# Reading a minibinder's interface with serine–tRNA ligase

The target is serine–tRNA ligase from Methanobacteriaceae.

Target sequence: MNLKDYLLLIEEISSIDLEANSIADSRRILAELNERERILNELKKSIKSDIKHVERNFLEKRRKINQDYANGRSPGIVSRVRGKSKVKELKKLEVEHVTTVQSYQEVKYMIDDLLLQVMDAKKPLNNYIKTRLGGF

Starting binder: MRRLRVDPRRLFRVLVSMYDSGRFRDDDDEPNPEWFERAFDRILRLLREVDGGGEEVREFLRLFDEYRRR

The two are predicted to dock like this:
Amino acid sequence: MNLKDYLLLIEEISSIDLEANSIADSRRILAELNERERILNELKKSIKSDIKHVERNFLEKRRKINQDYANGRSPGIVSRVRGKSKVKELKKLEVEHVTTVQSYQEVKYMIDDLLLQVMDAKKPLNNYIKTRLGGF
Amino acid sequence: MRRLRVDPRRLFRVLVSMYDSGRFRDDDDEPNPEWFERAFDRILRLLREVDGGGEEVREFLRLFDEYRRR
């Protein structure tokens, strides 16, 4: 998944009304929270895999830049100019690498925080149901 | 209405990173999809709630304007 897909899913997941005024409301909201927990656990696995793919992709791009300039090298002035251009390309790639990884890590933090909030939101709903049913 | 909370500053940092990297252009050579604009609008609303029209909102709007000018 790309970063845009993650941002849209995170917004959709966060959109839920947690107010419960009955056992029926509480059961319905718990079902919605359980589905969100399932999706968030899938996103947690997906984001870990995407970070690994991003890292591999940048390593391959770096290897390709190094290979392209090594294959086309000429001695003397042409070689010096190509070396300067290679350094510029590698520098641009490193900035993109750091920025991209940081963005996926921010998404990972948001997923982890939402998981904690979902689990915490289930507690008062479960308590409400237990209190109402336990009063036989 | 009670909602799950998402840190809008994290959302803002991700979107700015996508702009700065040119990710919107490199992944899609296609015209701007509606999803992209909806993501911008949602993040702007969240930032206005948290930032109160401060520095992050102004930077977000500046980047959005630059994107739309082509």

All structures and binding effects here are computed rather than measured, and may be mistaken.

## The opening loop and first helix

What happens if the starting binder, our current lead, takes Leu4 to Val, Asp7 to Asn and Phe36 to Trp?

Result: The predicted effect is strongly negative, and the mutant has no reliable pose. Only Leu4 had steady contacts, nestling among target Ser14, Ile16, Gln117 and Val118. The shorter valine may underfill this largely hydrophobic site.

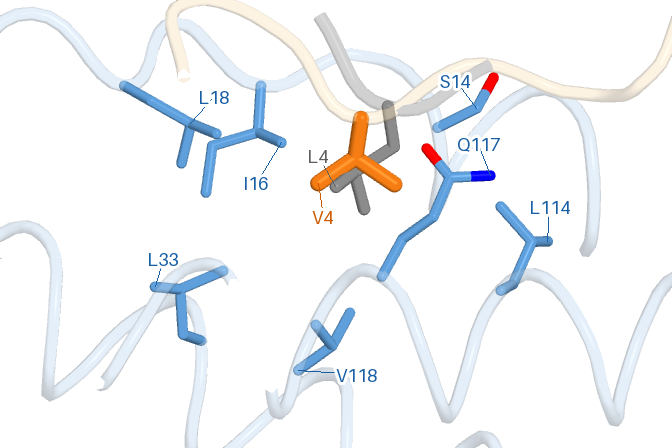
Leu4 to Val near target Ile16, Gln117 and Val118, with the old side chain gray, the new one orange and target residues blue. Each close-up shows one of several predicted models, with close polar atoms joined by dashes; the description keeps to bonds found in a majority of the models.

How about Leu4 to Phe, Arg10 to Met, Arg13 to Tyr and Met18 to Glu?

Result: The predicted effect is strongly negative, with placement uncertain. Both arginines formed salt bridges with target Glu106, which neutral replacements cannot do. Phenylalanine may also fit the Leu4 site poorly, and glutamate puts charge where Met18 touched target Leu3 and Lys4.

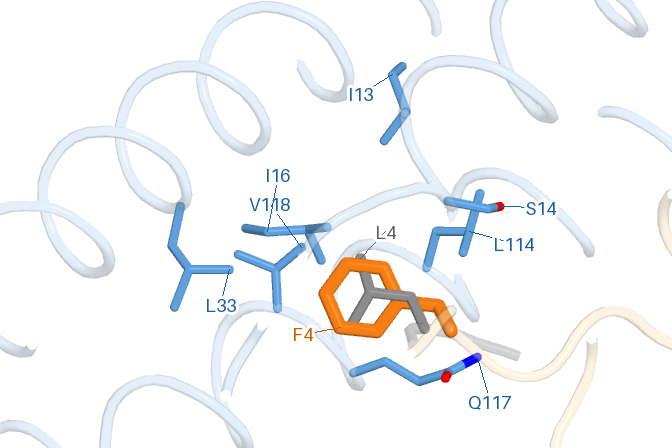
Leu4 to Phe beside target Ile13, Ile16 and Val118.

What follows from Arg10 to Gln, Arg13 to Glu and Val14 to Thr?

Result: A large negative effect is predicted, without a trustworthy pose. The positive charges facing target Glu106 give way to a neutral group and a potentially repulsive acid. Threonine keeps valine's shape but brings a hydroxyl to a contact with hydrophobic target Leu3 and Leu7.

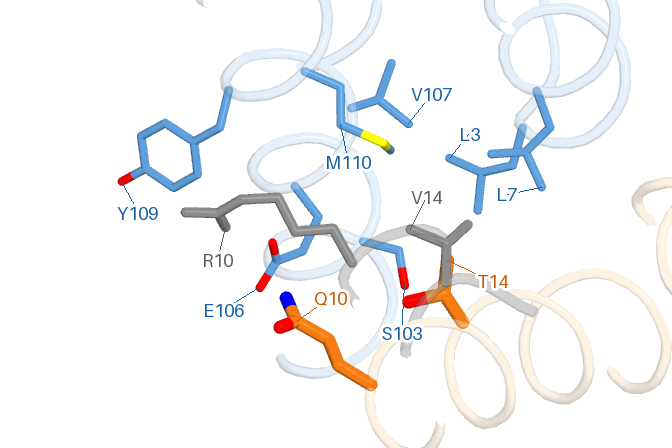
Val14 to Thr and Arg10 to Gln, overlaid on the earlier design's pose, near target Leu7, Glu106 and Met110.

Suppose we combine Val6 to Leu, Arg10 to Met and Ser17 to Thr?

Result: The predicted effect is negative, and no dependable pose emerges. Methionine could imitate Arg10's packing against target Tyr109 and Met110, but not its salt bridge. Extra bulk might also disturb Val6's fit against target Ile10, Met110 and Leu114, or Ser17's hydrogen bond to target Ser103.

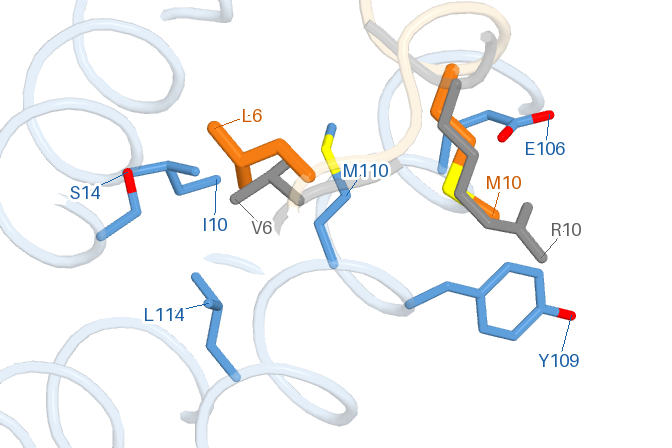
Val6 to Leu and Arg10 to Met near target Ile10, Glu106 and Met110.

Where do Arg10 to Leu, Leu11 to Lys and Asp27 to Tyr take us?

Result: This mutant has a negative predicted effect and cannot be placed reliably. Arg10's salt bridge is again impossible, while lysine brings charge to where Leu11 rested on target Met110, probably a poor match. Asp27 had no lasting contact.

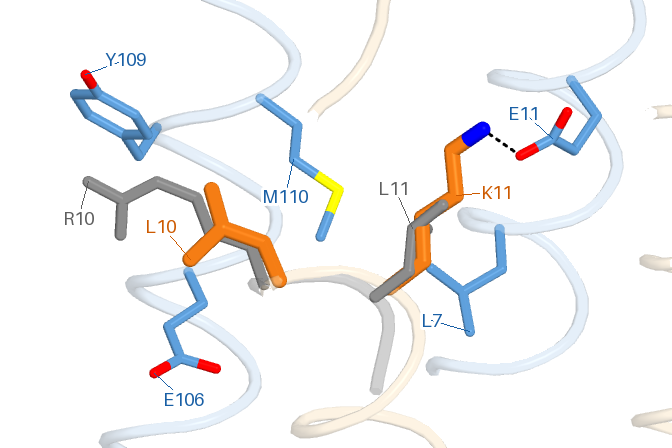
Arg10 to Leu and Leu11 to Lys near target Glu106, Tyr109 and Met110.

What about Met1 to Ala, Asp7 to Glu and Arg23 to Leu?

Result: The effect is predicted to be negative, with the pose unresolved. Alanine removes most of the side chain that lay against target Asp17. The other positions had no steady contacts, so the interface explains little here.

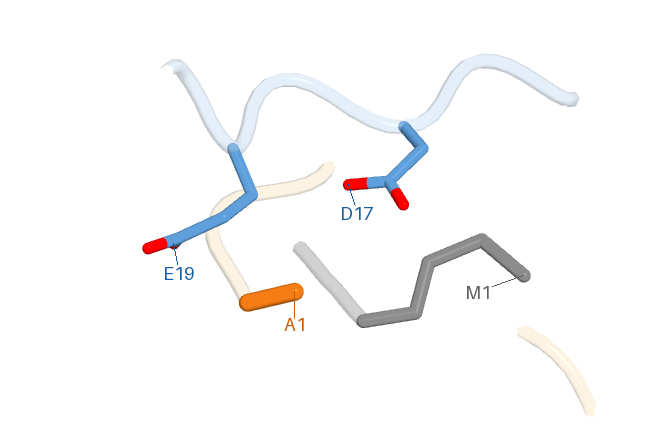
Met1 to Ala beside target Asp17 and Glu19.

How does the binder respond to Arg2 to His, Leu4 to Lys, Asp7 to Thr and Arg23 to Lys?

Result: The predicted effect is strongly negative, and the arrangement is uncertain. Arg2 touched target Leu18 and shared a backbone hydrogen bond with it, which histidine could in principle retain. A likelier problem is placing a charge in Leu4's site beside target Ile16 and Val118.

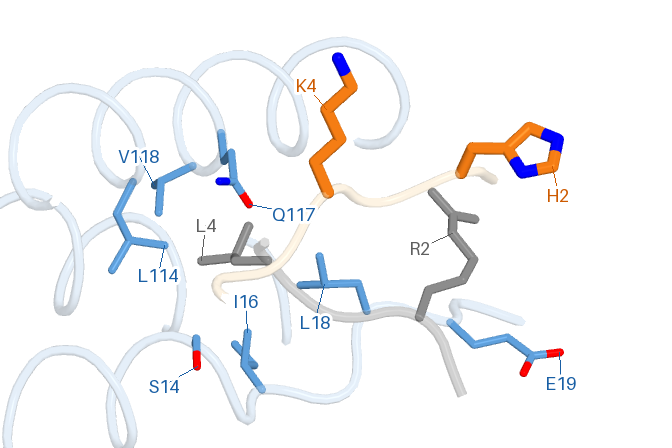
Leu4 to Lys and Arg2 to His near target Ile16, Leu18 and Val118.

What do Leu11 to Ala, Arg13 to Ala, Val14 to Ile and Arg68 to Phe do together?

Result: Their predicted effect is negative, with no convincing pose. The alanines shorten Leu11's reach toward target Met110 and remove Arg13's charge beside target Glu106. Isoleucine might crowd Val14's site near target Leu7 and Ser103; Arg68 had no steady partner.

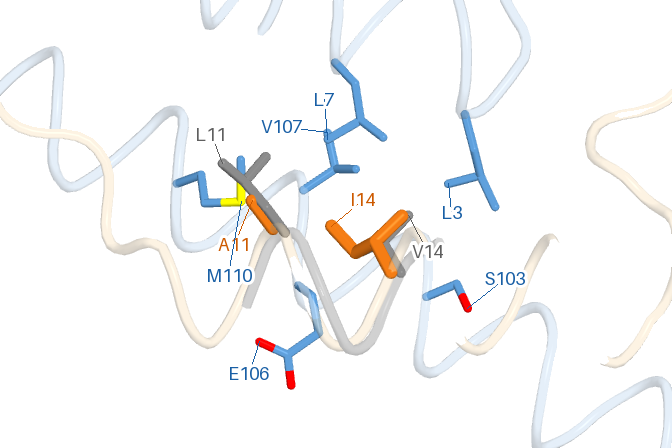
Val14 to Ile and Leu11 to Ala near target Leu7, Ser103 and Met110.

And Arg2 to Val, Leu4 to Asn and Arg42 to Lys?

Result: The predicted effect is strongly negative, leaving the pose in doubt. Valine offers target Leu18 a shorter side chain, while lysine retains the charge Arg42 presented to target Glu11. Asparagine is roughly leucine-sized but polar. Smaller, larger, charged and polar replacements for Leu4 all accompany large setbacks, suggesting a selective site, although none is tested alone.

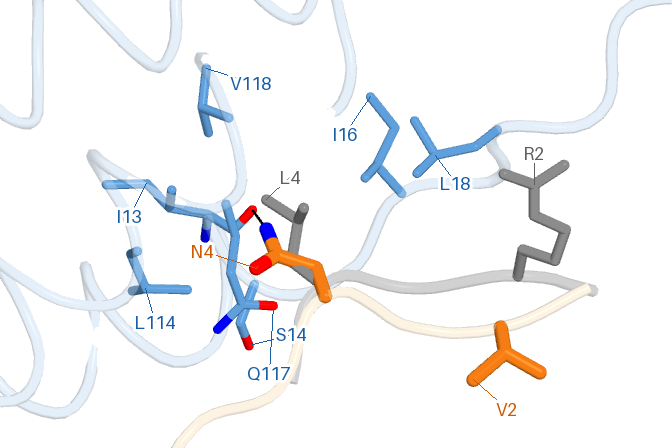
Leu4 to Asn and Arg2 to Val near target Ile16, Leu18 and Gln117.

## The second helix and its neighbors

What comes of Arg23 to Ser, Arg42 to Leu and Glu49 to Arg?

Result: The predicted effect is positive, and this mutant becomes the current lead. Leu42 gives up arginine's salt bridge with target Glu11 but now also packs against target Leu7 and Leu8. Arg49, where glutamate had no steady contact, bridges to Glu11 and hydrogen-bonds to target Ser15. Ser23, like its predecessor, has no steady partner. The gain plausibly comes from matching leucine to leucines while supplying positive charge farther along the helix.

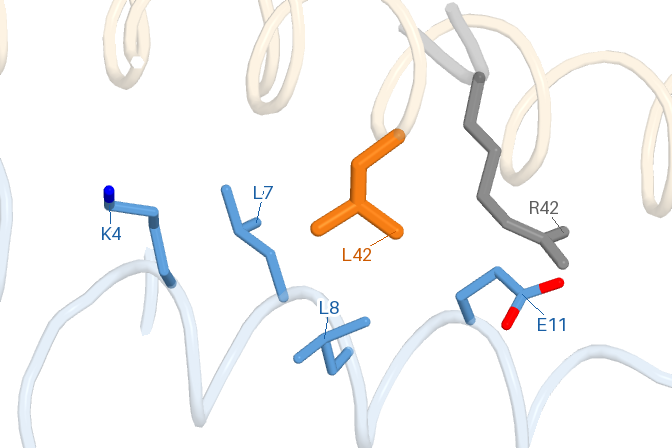
Arg42 to Leu beside target Leu7, Leu8 and Glu11.

How do Met18 to Ala, Leu46 to Met and Val57 to Ala compare with that lead?

Result: Their predicted effect is negative. Ala18 still touches target Leu3, though with less surface to offer. Met46 keeps target Glu11 but trades Ile10 for Ser14, and binder Leu42 loses target Leu7. Hydrophobic packing may suffer, although other contacts return. Position 57 has no steady target contact either way.

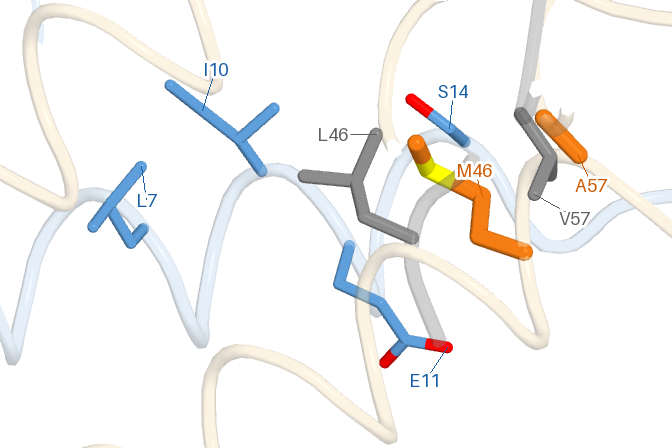
Leu46 to Met and Val57 to Ala, with target Ile10, Glu11 and Ser14.

What if we make Asp20 to Glu, Asp29 to Gly, Ala39 to Phe and Leu44 to Val?

Result: A large positive effect is predicted, and this is now the current lead. Phe39 reaches target Lys4 and Leu7, where alanine made no steady contact. The longer Glu20 settles against target Thr99, which aspartate only grazed. Positions 29 and 44 remain without steady partners. Binder Leu11 also gains target Leu7, while Val6 loosens its contacts. Better coverage of Leu7 and Thr99 could explain the gain, but no mutation can claim it alone.

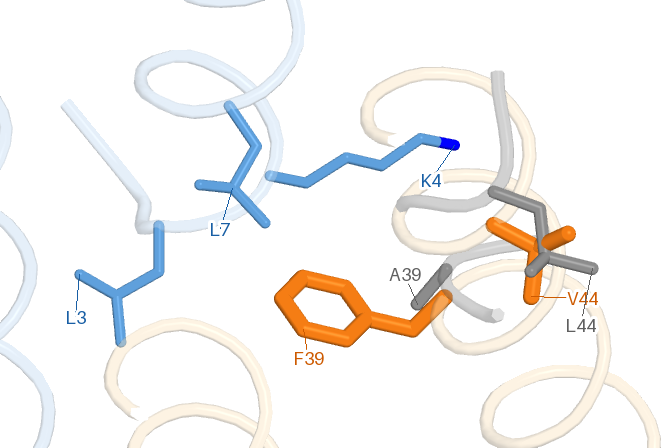
Ala39 to Phe and Leu44 to Val, with target Leu3, Lys4 and Leu7.

## Across both helices and the loop

What is the effect of Arg13 to Ala, Met18 to Ala and Leu46 to Met?

Result: The predicted effect is strongly negative. Ala18 and Met46 keep their partners, target Leu3 and Glu11, but Ala13 only brushes target Glu106. The lost salt bridge is a plausible cause, though the other two mutations also appeared together in an earlier setback.

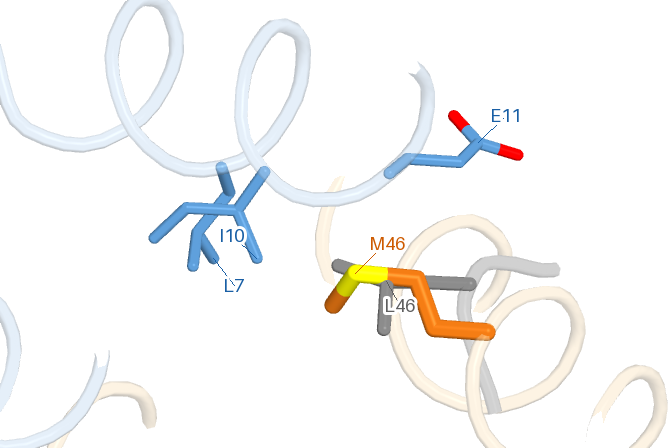
Leu46 to Met beside target Leu7, Ile10 and Glu11.

How does the lead fare with Val6 to Ala, Leu11 to Arg and Arg45 to Asn?

Result: The effect is predicted to be strongly negative. Position 6 stays at the margin. Arg11 retains target Leu7 and Met110 and adds a salt bridge to target Glu11, while Asn45 loses the one Arg45 made there. Relocating the bridge may be costly because it puts charge among hydrophobic side chains.

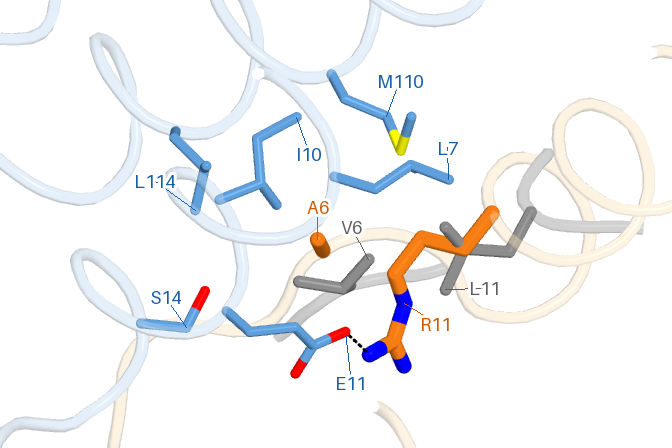
Leu11 to Arg and Val6 to Ala near target Leu7, Glu11 and Met110.

What happens with Val14 to Tyr, Arg45 to Asp and Arg49 to Lys?

Result: The predicted effect is strongly negative. Tyr14 reaches more of the target than valine, including Leu7 and Met110, and hydrogen-bonds to the backbone of target Leu3. However, Asp45 loses target Glu11, and Lys49 keeps its salt bridge there but drops the hydrogen bond to target Ser15. These losses may outweigh the new contacts, or the ring itself may fit poorly.

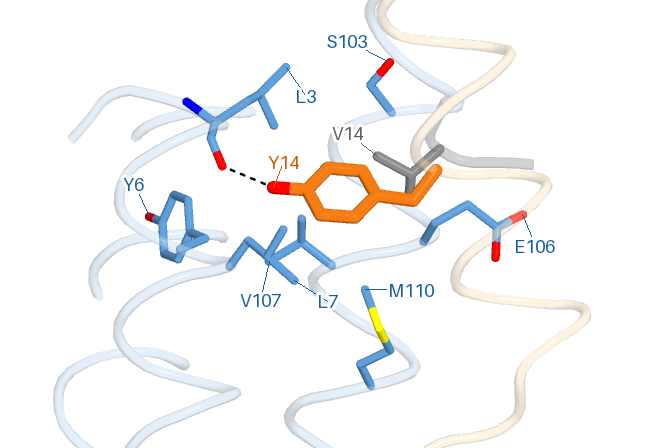
Val14 to Tyr among target Leu3, Leu7, Val107 and Met110.

What about Met1 to Ser, Glu20 to Met and Leu46 to Ala?

Result: Their predicted effect is large and negative. Ser1 swaps packing for a hydrogen bond with target Asp17, but Met20 leaves target Thr99 and Ala46 no longer reaches target Glu11. A hydrogen bond at the chain's tip probably cannot repay lost packing on both helices.

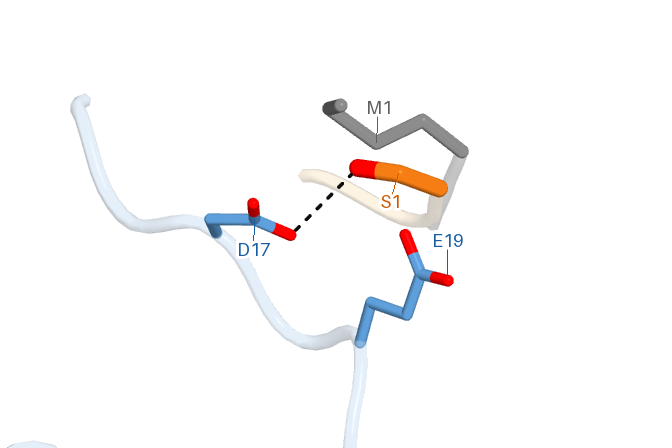
Met1 to Ser near target Asp17 and Glu19.

Where do Arg3 to Tyr, Arg13 to Ile and Glu20 to Phe leave the design?

Result: A strongly negative effect is predicted. Position 3 only skims the target before and after. Ile13 touches target Gln102 and Glu106 but cannot form a salt bridge, and Phe20 loses target Thr99. This polar stretch seems poorly served by hydrophobic replacements.

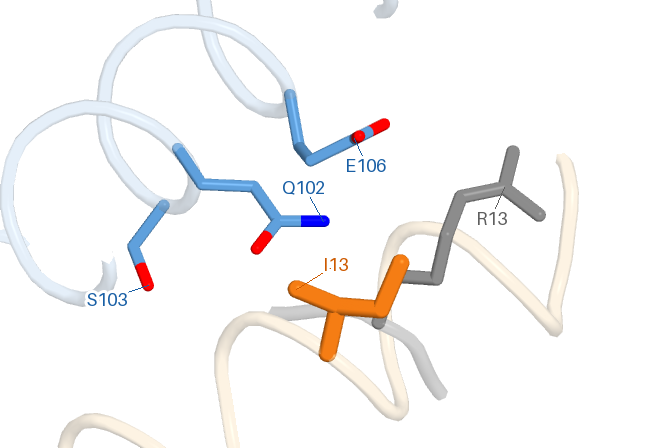
Arg13 to Ile beside target Gln102, Ser103 and Glu106.

What do Ser17 to Thr, Ile43 to Leu and Arg45 to Lys bring?

Result: The predicted effect is strongly negative, conservative as the mutations are. Thr17 hydrogen-bonds to target Ser103 instead of Gln102 and touches target Thr99, which binder Glu20 and Ser21 lose. Leu43 sits more firmly on target Leu7. Lys45 loses target Glu11 despite keeping its charge, suggesting that arginine's reach and broad charged end matter.

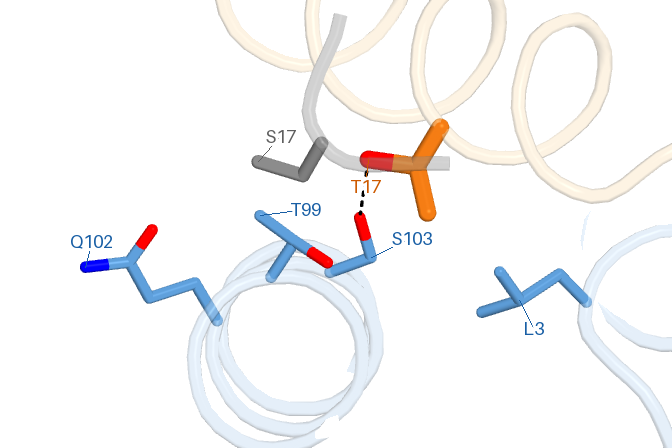
Ser17 to Thr near target Thr99, Gln102 and Ser103.

## The whole interface

The best design overall carries Arg23 to Ser, Arg42 to Leu and Glu49 to Arg, followed by Asp20 to Glu, Asp29 to Gly, Ala39 to Phe and Leu44 to Val. Its predicted gain over the start is large, and its interface is modelled with confidence.

Final binder: MRRLRVDPRRLFRVLVSMYESGSFRDDDGEPNPEWFERFFDLIVRLLRRVDGGGEEVREFLRLFDEYRRR

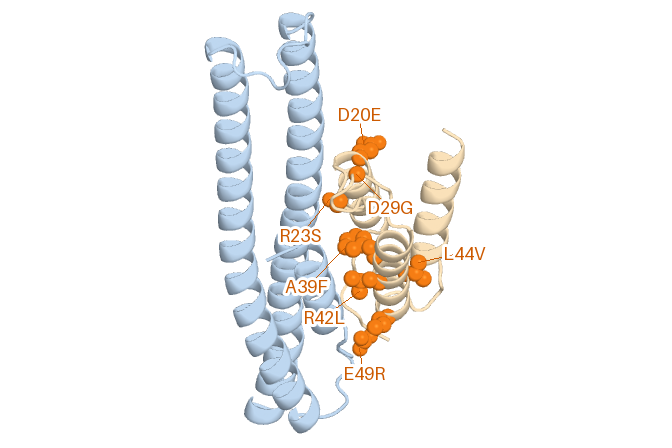
The final complex, with the target pale blue, the binder pale orange and side chains that differ from the start as orange spheres.

What does this target want? Since mutations come in groups, each preference is an inference. The predictions favor hydrophobic side chains on its hydrophobic patches: binder Leu4 beside target Ile16, Leu114 and Val118, and binder Leu11, Phe39 and Leu42 around target Leu7. Compact Val14 against target Val107 and Met18 against target Leu3 extend this packing.

They also favor arginines facing the target's glutamates: binder Arg10 and Arg13 at Glu106, and Arg45 and Arg49 at Glu11, supported by binder Leu46. Binder Ser17 and Glu20 suit the polar patch at target Gln102 and Thr99, while the backbone of binder Arg2 and Arg5 hydrogen-bonds to target Leu18 and Gln117.

The predictions argue against replacing Leu4, putting charge at binder position 11, making position 20 hydrophobic or giving up those glutamate-facing arginines, even for lysine at 45 or 49.